# Tuning a nanobody against a putative ferrous iron regulator from Termititenax

The most distinctive residue at this site is an arginine, which sits on a helix among leucines and offers both a charged tip and a long aliphatic stem. Beside it lie largely hydrophobic strands. The target is a putative ferrous iron regulator from Termititenax, and the binder is a nanobody (VHH).

Target sequence: MERNSKQQNERTLAVLKVFYKELLGLTAKKAAEQAEILASGISPEILERFCALIGHGQTHNIPTGPCCAQAKQFNAATVLPLNRLPLGVNAKVIYIRAAQDQALARLYELGVYPGQTLRIQQLYPTYILLVDGVRLAIDGRLAKLIYVEKI

Starting nanobody: QVQLVESGGGLVQPGGSLRLSCAASGFTLSDYNMGWFRQDPGKEREFVAALFGSGDGTAYADSVKGRFTISRDNAKNTLYLQMNNPKPEDTAVYYCAREPGGVIALRARYYDYWGQGTQVTVSS

Predicted complex (target, then binder):
Amino acid sequence: MERNSKQQNERTLAVLKVFYKELLGLTAKKAAEQAEILASGISPEILERFCALIGHGQTHNIPTGPCCAQAKQFNAATVLPLNRLPLGVNAKVIYIRAAQDQALARLYELGVYPGQTLRIQQLYPTYILLVDGVRLAIDGRLAKLIYVEKI
Amino acid sequence: QVQLVESGGGLVQPGGSLRLSCAASGFTLSDYNMGWFRQDPGKEREFVAALFGSGDGTAYADSVKGRFTISRDNAKNTLYLQMNNPKPEDTAVYYCAREPGGVIALRARYYDYWGQGTQVTVSS
């Protein structure tokens, strides 16, 4: 009982710290502070959705949870980085690996997040994506971080 | 405090060339993505070209690709649009704009600061 609650608390904090740091751009200190506050009241269901948004636990060396087990069902051979998606092929975003800058938060703001459909309209000199009626330009480094599955 | 001032517009003949400039003050150009937009009277602003703050990437509207080149001079904190082989359809007011970083949106509403614009007229 207590060991399960301690492990759940540790995972909750880890997921929320990544969320605050990577998606909201907080410093590690502020991310930890806000994670402690939210962890005391967050439901398990909502936590699993946060875990999915950050690309699941295995991406960040975080203990797995129910959402991560479901993610293991998708075939790694059918999930590819965006830079290997053919031009004009519709695809669904599966997860995005964290970038070192605020690019992840900007992608989410502009509609590039897990579950969203996109396609590539141009590969060179810069990737141009069509995402829910919005055209975005990204560079090749960012394209390697966005993992998609063909529809 | 942030200001963008376009210059270099004017009348140009088809097949000629024109270079637009955008002098930036209040921020360092290479810290932000920058774009050029244009607007016909009564129409929405249309994306023309964009440059990542890193300098590693550009994006162009299909209608100008191969004819226009975006560039910058970091020492002068100035953005450029080189317009080669302009067509009458390129006649518009041209604006430079700043995009808060990470990803270049190809829609005007995602840009936070704008210049006043410079008129380009391509004779028919």
């Amino acid at each position: 009982m207590e060991r399960n609650s301690k492990q759940q608390n540790e995972r909750t904090l880890a997921v929320l710290k990544v969320f605050y740091k990577e998606l909201l751009g907080l410093t590690a200190k502020k991310a930890a502070e806000q994670a402690e506050i939210l962890a005391s009241g967050i439901s398990p269901e909502i936590l699993e959705r946060f875990c999915a948004l950050i690309g699941h636990g295995q991406t960040h060396n975080i203990p797995t949870g129910p959402c991560c087990a479901q993610a293991k069902q998708f075939n790694a051979a059918t999930v590819l980085p965006l830079n290997r998606l053919p031009l004009g092929v519709n695809a669904k975003v599966i997860y995005i690996r964290a970038a070192q800058d605020q690019a992840l938060a900007r992608l989410y703001e502009l509609g590039v997040y897990p579950g969203q459909t996109l396609r590539i309209q141009q590969l060179y000199p810069t990737y141009i994506l069509l995402v829910d009626g919005v055209r975005l330009a990204i560079d090749g480094r960012l394209a390697k971080l966005i993992y998609v599955e063909k529809i | 405090q942030v200001q963008l001032v376009e210059s270099g517009g004017g009348l140009v003949q088809p097949g000629g060339s024109l270079r637009l400039s955008c002098a930036a003050s209040g921020f360092t150009l290479s810290d932000y993505n920058m774009g050029w937009f244009r607007q016909d009277p009564g129409k929405e602003r249309e994306f023309v070209a964009a440059l990542f703050g890193s300098g590693d990437g550009t994006a162009y509207a299909d209608s100008v690709k191969g004819r226009f080149t975006i560039s910058r001079d970091n020492a002068k904190n100035t953005l450029y649009l080189q317009m080669n082989n302009p067509k009458p359809e390129d006649t518009a007011v041209y604006y430079c704009a700043r995009e808060p970083g990470g990803v270049i949106a190809l829609r005007a509403r995602y840009y936070d600061y704008w210049g006043q614009g410079t008129q380009v007229t391509v004779s028919s």

Every structure and binding effect here is computed rather than measured. Numbering is sequential along each chain and follows no antibody scheme. Each design is made from, and compared with, the best so far, called the template.

## 1. V103W

V103W in CDR3 is worth a look, because it impairs predicted binding. Neither the starting nanobody nor this mutant can be placed reliably on the target, so there are no contacts to explain why the much larger tryptophan does worse. Valine stays.

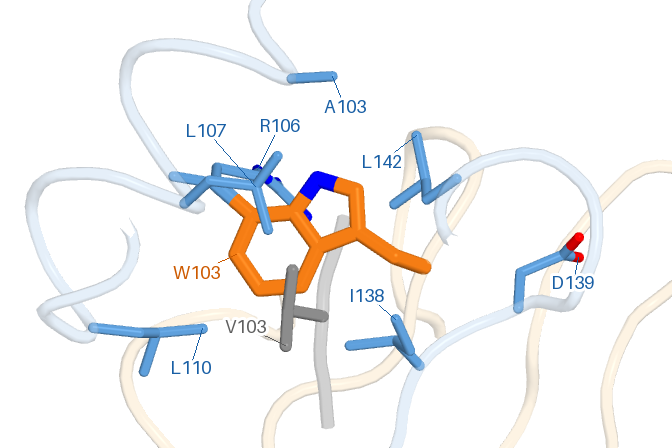
V103W, with the old side chain in gray, the new one in orange, and target residues including R106, L107, L110 and I138 in blue. The close-ups each come from a single predicted structure, whose polar contacts are dashed; the text goes by what most predictions agree on, which may be fewer bonds.

## 2. E99Q

Following E99Q, the nanobody is expected to bind the target better than the template does. The complex now has a well-defined pose, in which Q99 of CDR3 hydrogen bonds to target R106. Glutamine keeps the reach of glutamate while dropping its charge. You might expect an acid to suit an arginine better, but without a reliable pose for E99, the reason for the preference stays open. E99Q is carried forward.

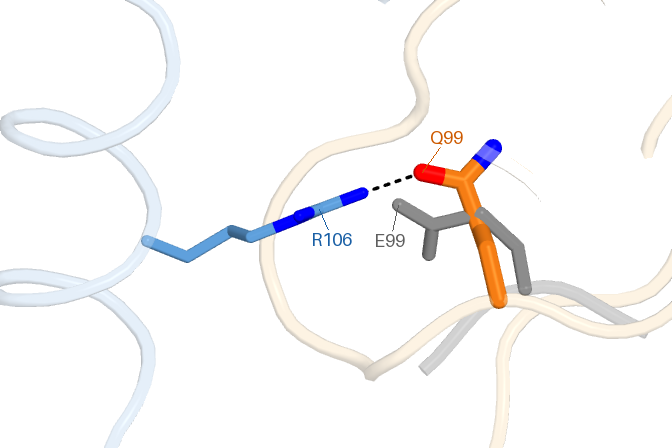
E99Q beside target R106.

## 3. F52Y

With F52Y in CDR2, predicted binding is greatly reduced. The template's F52 rests against target T126, A137, I138 and D139, whereas the mutant has no dependable pose. Tyrosine adds only a hydroxyl, which suggests that this spot accommodates extra length or polarity poorly. F52 stays.

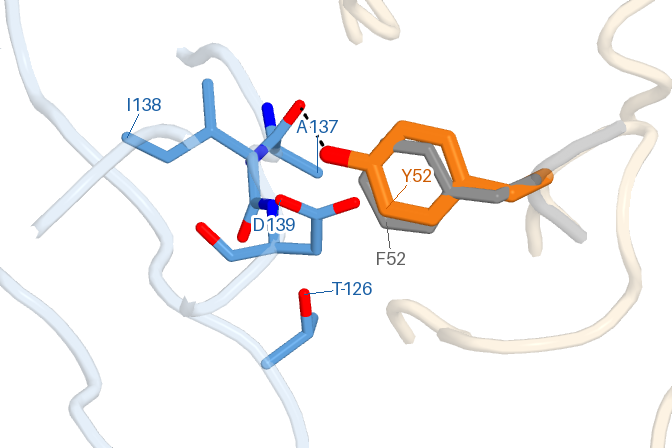
F52Y with target T126, A137, I138 and D139.

## 4. I104V

I104V in CDR3 deserves attention, because it weakens modelled binding. Both residues make the same backbone-to-backbone hydrogen bond with target A137, on a strand. Valine is one carbon smaller, but the contacts don't show why that matters. The template keeps isoleucine.

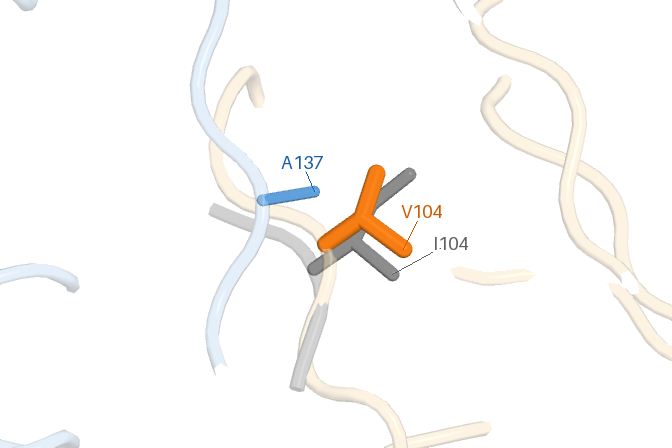
I104V next to target A137.

## 5. F52K

After F52K, the nanobody is predicted to bind far worse than the template. The ring that lay against target T126 and A137 through D139 is gone, and no reliable pose remains. Target D139 might look like a partner for lysine, but a flexible, charged chain probably cannot replace a flat, nonpolar face. The mutation is dropped.

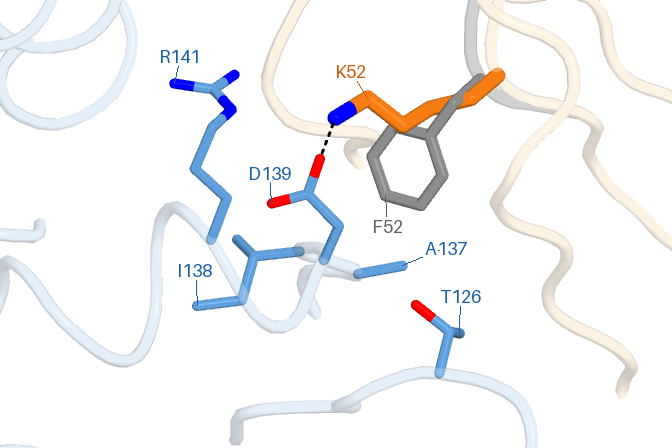
F52K with target T126, A137, I138, D139 and R141.

## 6. Y111F

Following Y111F in CDR3, computed binding is enhanced. Neither ring keeps a consistent contact with the target, but contacts appear elsewhere: binder Q99 now packs against target R106, and binder R107 against target V134. Removing the hydroxyl may let the loop settle differently, which would make the benefit indirect. Y111F joins the template.

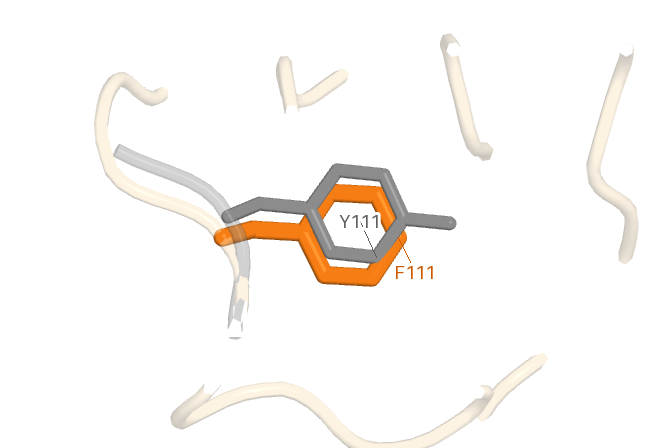
Y111F, with no target residue close enough to draw.

## 7. R107D

R107D in CDR3 is worth examining, because it improves predicted binding. Binder R107 hydrogen bonds to the backbone of target G133 and leans on V134, while the shorter aspartate only grazes V134. Meanwhile, binder Y110 gains packing against that same valine. An aromatic ring may suit this hydrophobic strand residue better than arginine does, though the charge reversal could also contribute. R107D is kept.

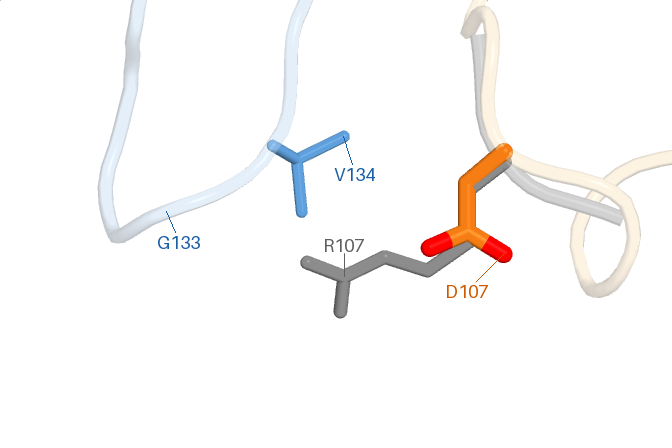
R107D near target G133 and V134.

## 8. G57I

With G57I in CDR2, the nanobody is expected to bind less well than the template. Glycine just brushes target T126, whereas isoleucine packs against both T126 and D139. The added contact apparently doesn't pay, perhaps because it presses a branched, greasy group against polar loop residues. Glycine stays.

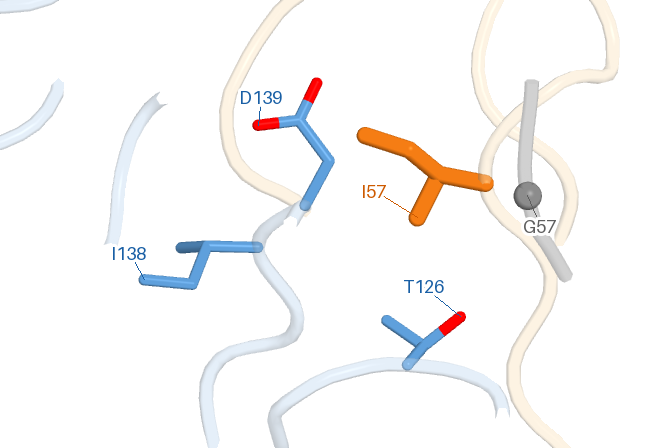
G57I with target T126, I138 and D139.

## 9. F52W

Following F52W, modelled binding is reduced. Tryptophan lies against target T126, A137 and I138 just as phenylalanine does, so the contacts alone don't explain the loss. The larger indole plausibly fits the same surface less comfortably. The template is unchanged.

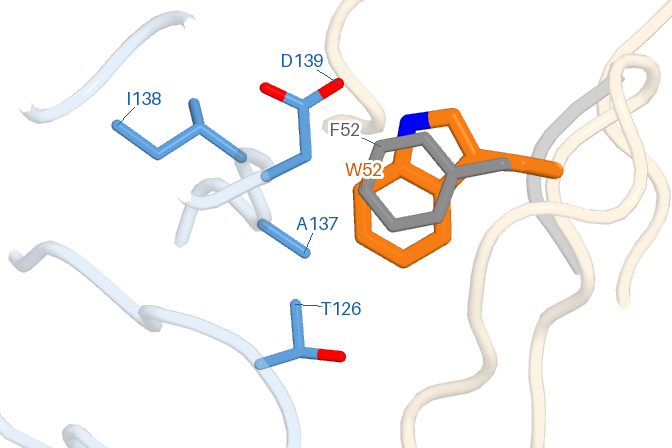
F52W alongside target T126, A137, I138 and D139.

## 10. N33D/G55S/T58S

N33D/G55S/T58S merits a look, because it strengthens predicted binding. Binder positions 33 in CDR1 and 55 in CDR2 have no persistent target contact before or after. At CDR2 position 58, serine retains the backbone hydrogen bond that threonine makes to target T126. Nothing in these contacts accounts for the gain, and no single mutation can take the credit. All three are carried forward.

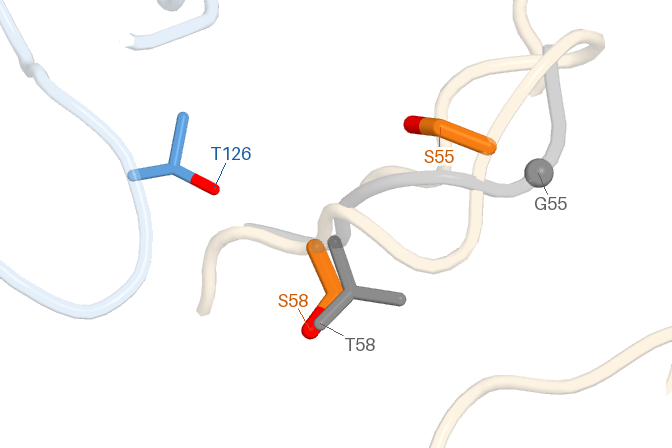
T58S and G55S with target T126.

## 11. G101R

After G101R in CDR3, the nanobody is predicted to bind about as well as the template. Glycine and arginine each make only glancing contact with target R106. The new side chain probably points away from the interface, which would explain why a second positive charge has little effect. G101 is retained.

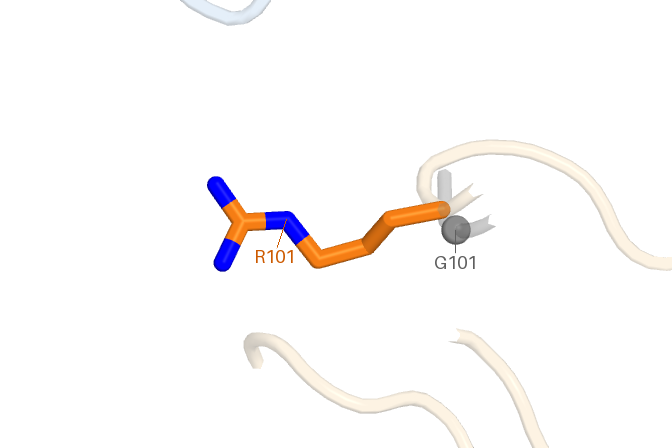
G101R, with no target residue near enough to be shown.

## 12. F52Y

With F52Y on the current template, computed binding is reduced. Phenylalanine packs against target T126, A137 and I138. Tyrosine has a defined pose this time, hydrogen bonding to the backbone of A137, I138 and D139 and packing against the latter two. The new bonds seem not to repay the lost packing on T126 and A137, or the cost of taking a hydroxyl out of water. F52 stays again.

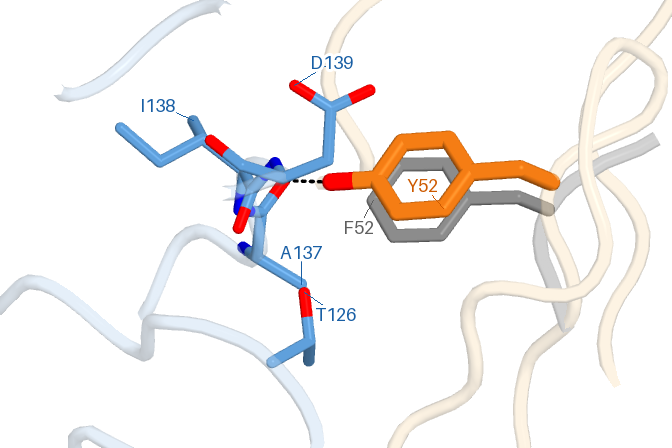
F52Y beside target T126, A137, I138 and D139.

## 13. G57N

G57N is worth noting, because it leaves predicted binding about where it is. Glycine skims target T126, and asparagine skims both T126 and D139. Set beside G57I, this suggests that the position can accept a side chain if it is polar and sits lightly on the surface. With no gain, the template keeps glycine.

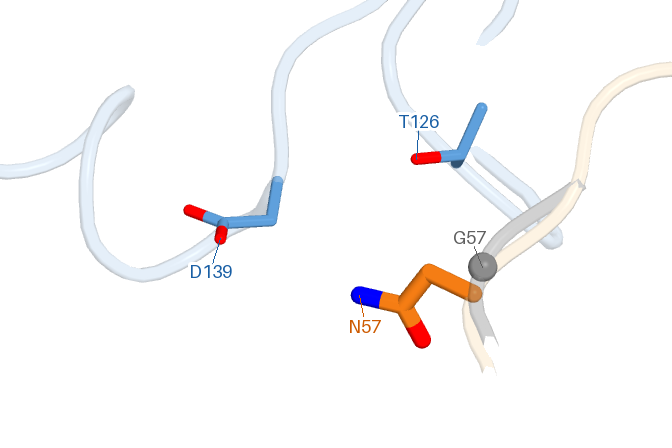
G57N near target T126 and D139.

## 14. V103Y

Following V103Y, the nanobody is expected to bind far worse than the template. Binder V103 nestles among target R106, L107, L110, L136 and I138, and its backbone hydrogen bonds to R106. With tyrosine, the nanobody can no longer be placed reliably. This hydrophobic pocket between helix and strand is probably too small for a large aromatic, which also fits the V103W result. Valine stays.

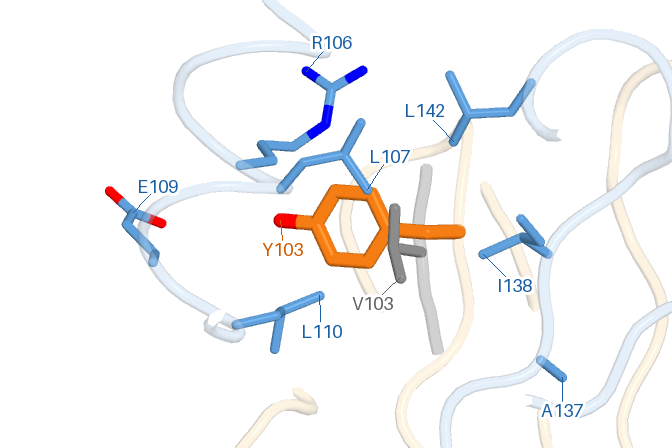
V103Y with target residues including R106, L107, L110 and I138.

## 15. A105W

With A105W in CDR3, modelled binding drops sharply. The alanine sits against target L110, while the tryptophan mutant has no trustworthy pose. There may be little room beyond a methyl group here, so an indole could push the neighboring binder backbone off the target strand. The mutation is discarded.

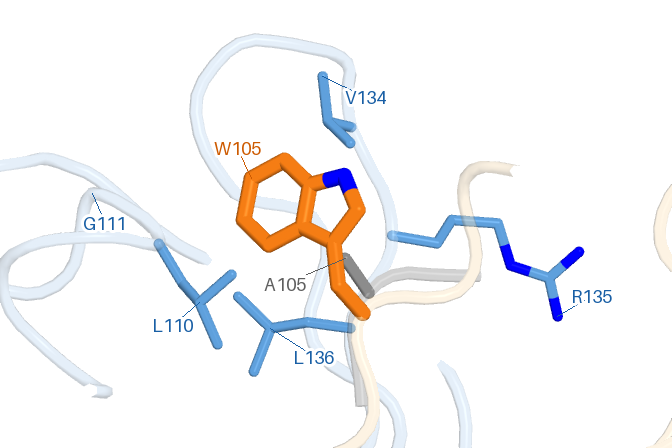
A105W with target L110, G111, V134, R135 and L136.

## 16. G102S/L106R/Y110S

G102S/L106R/Y110S in CDR3 deserves a look, because it severely impairs predicted binding. In the template, binder G102 lightly touches target L142. Binder L106 packs against target I128 and R135 and pairs backbone to backbone with R135, while binder Y110 covers target L110 and V134.

The triple mutant has no convincing pose. Putting a positive charge beside target R135 and removing an aromatic cover are both plausible causes, as is restricting a flexible glycine, but their effects can't be separated. None of the three is kept.

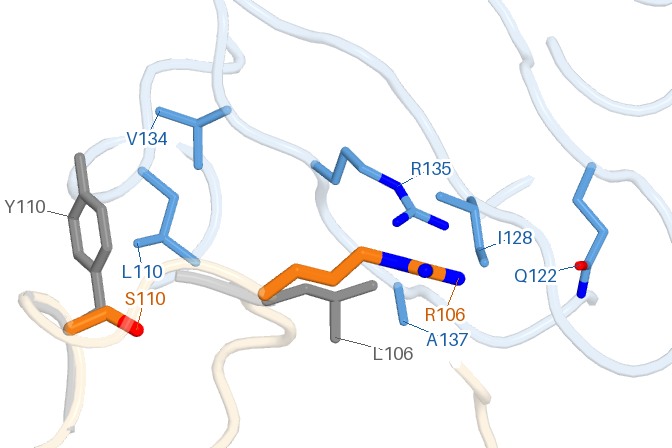
L106R and Y110S laid onto the earlier design's pose, with target residues including L110, I128, V134 and R135.

## 17. P100Q

After P100Q in CDR3, the nanobody is predicted to bind about as well as the template. Proline and glutamine both rest against target R106, so this contact doesn't appear to need the proline ring. The template keeps P100.

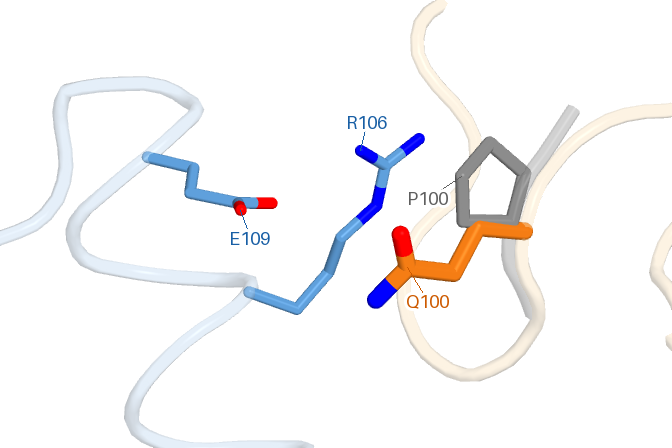
P100Q with target R106 and E109.

## The resulting nanobody

The best overall is design 10, which carries N33D/G55S/T58S/E99Q/R107D/Y111F and is predicted to bind far better than the starting nanobody, with a confidently modelled interface.

Final sequence: QVQLVESGGGLVQPGGSLRLSCAASGFTLSDYDMGWFRQDPGKEREFVAALFGSSDGSAYADSVKGRFTISRDNAKNTLYLQMNNPKPEDTAVYYCARQPGGVIALDARYFDYWGQGTQVTVSS

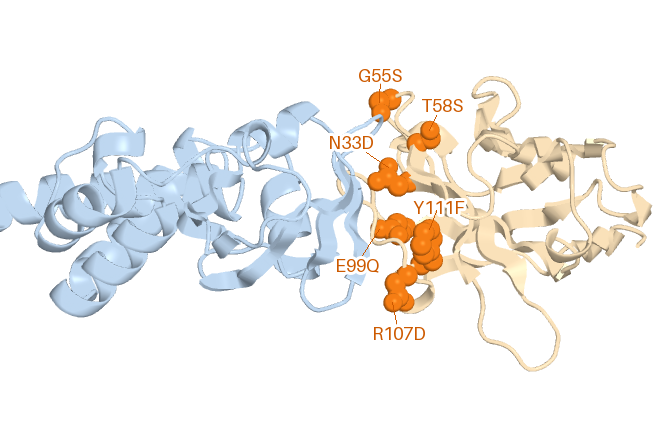
The whole final complex, with the target in pale blue, the binder in pale orange, and side chains that differ from the start as orange spheres.

## What this target wants from a binder

The predictions favor a CDR3 that runs along the target strand, with binder I104 and L106 making backbone hydrogen bonds to target A137 and R135. Isoleucine is preferred over valine at 104. Around that pairing, the models favor compact, nonpolar V103 in the pocket, small A105 against target L110, aliphatic L106 against target I128, and aromatic Y110 over target L110 and V134. Neutral Q99 hydrogen bonds to target R106, while binder position 100 can pack there as proline or glutamine.

Outside CDR3, phenylalanine is the preferred residue among those tried at binder position 52. The S58 backbone bonds to target T126, and framework K65, which is never varied, bonds to target Q122. Binder D107 and F111 are also favored despite little direct contact, as is N33D/G55S/T58S taken as a set.

The predictions argue against large aromatics at binder positions 103 and 105, tyrosine, tryptophan or lysine at 52, isoleucine at 57, and the combination G102S/L106R/Y110S.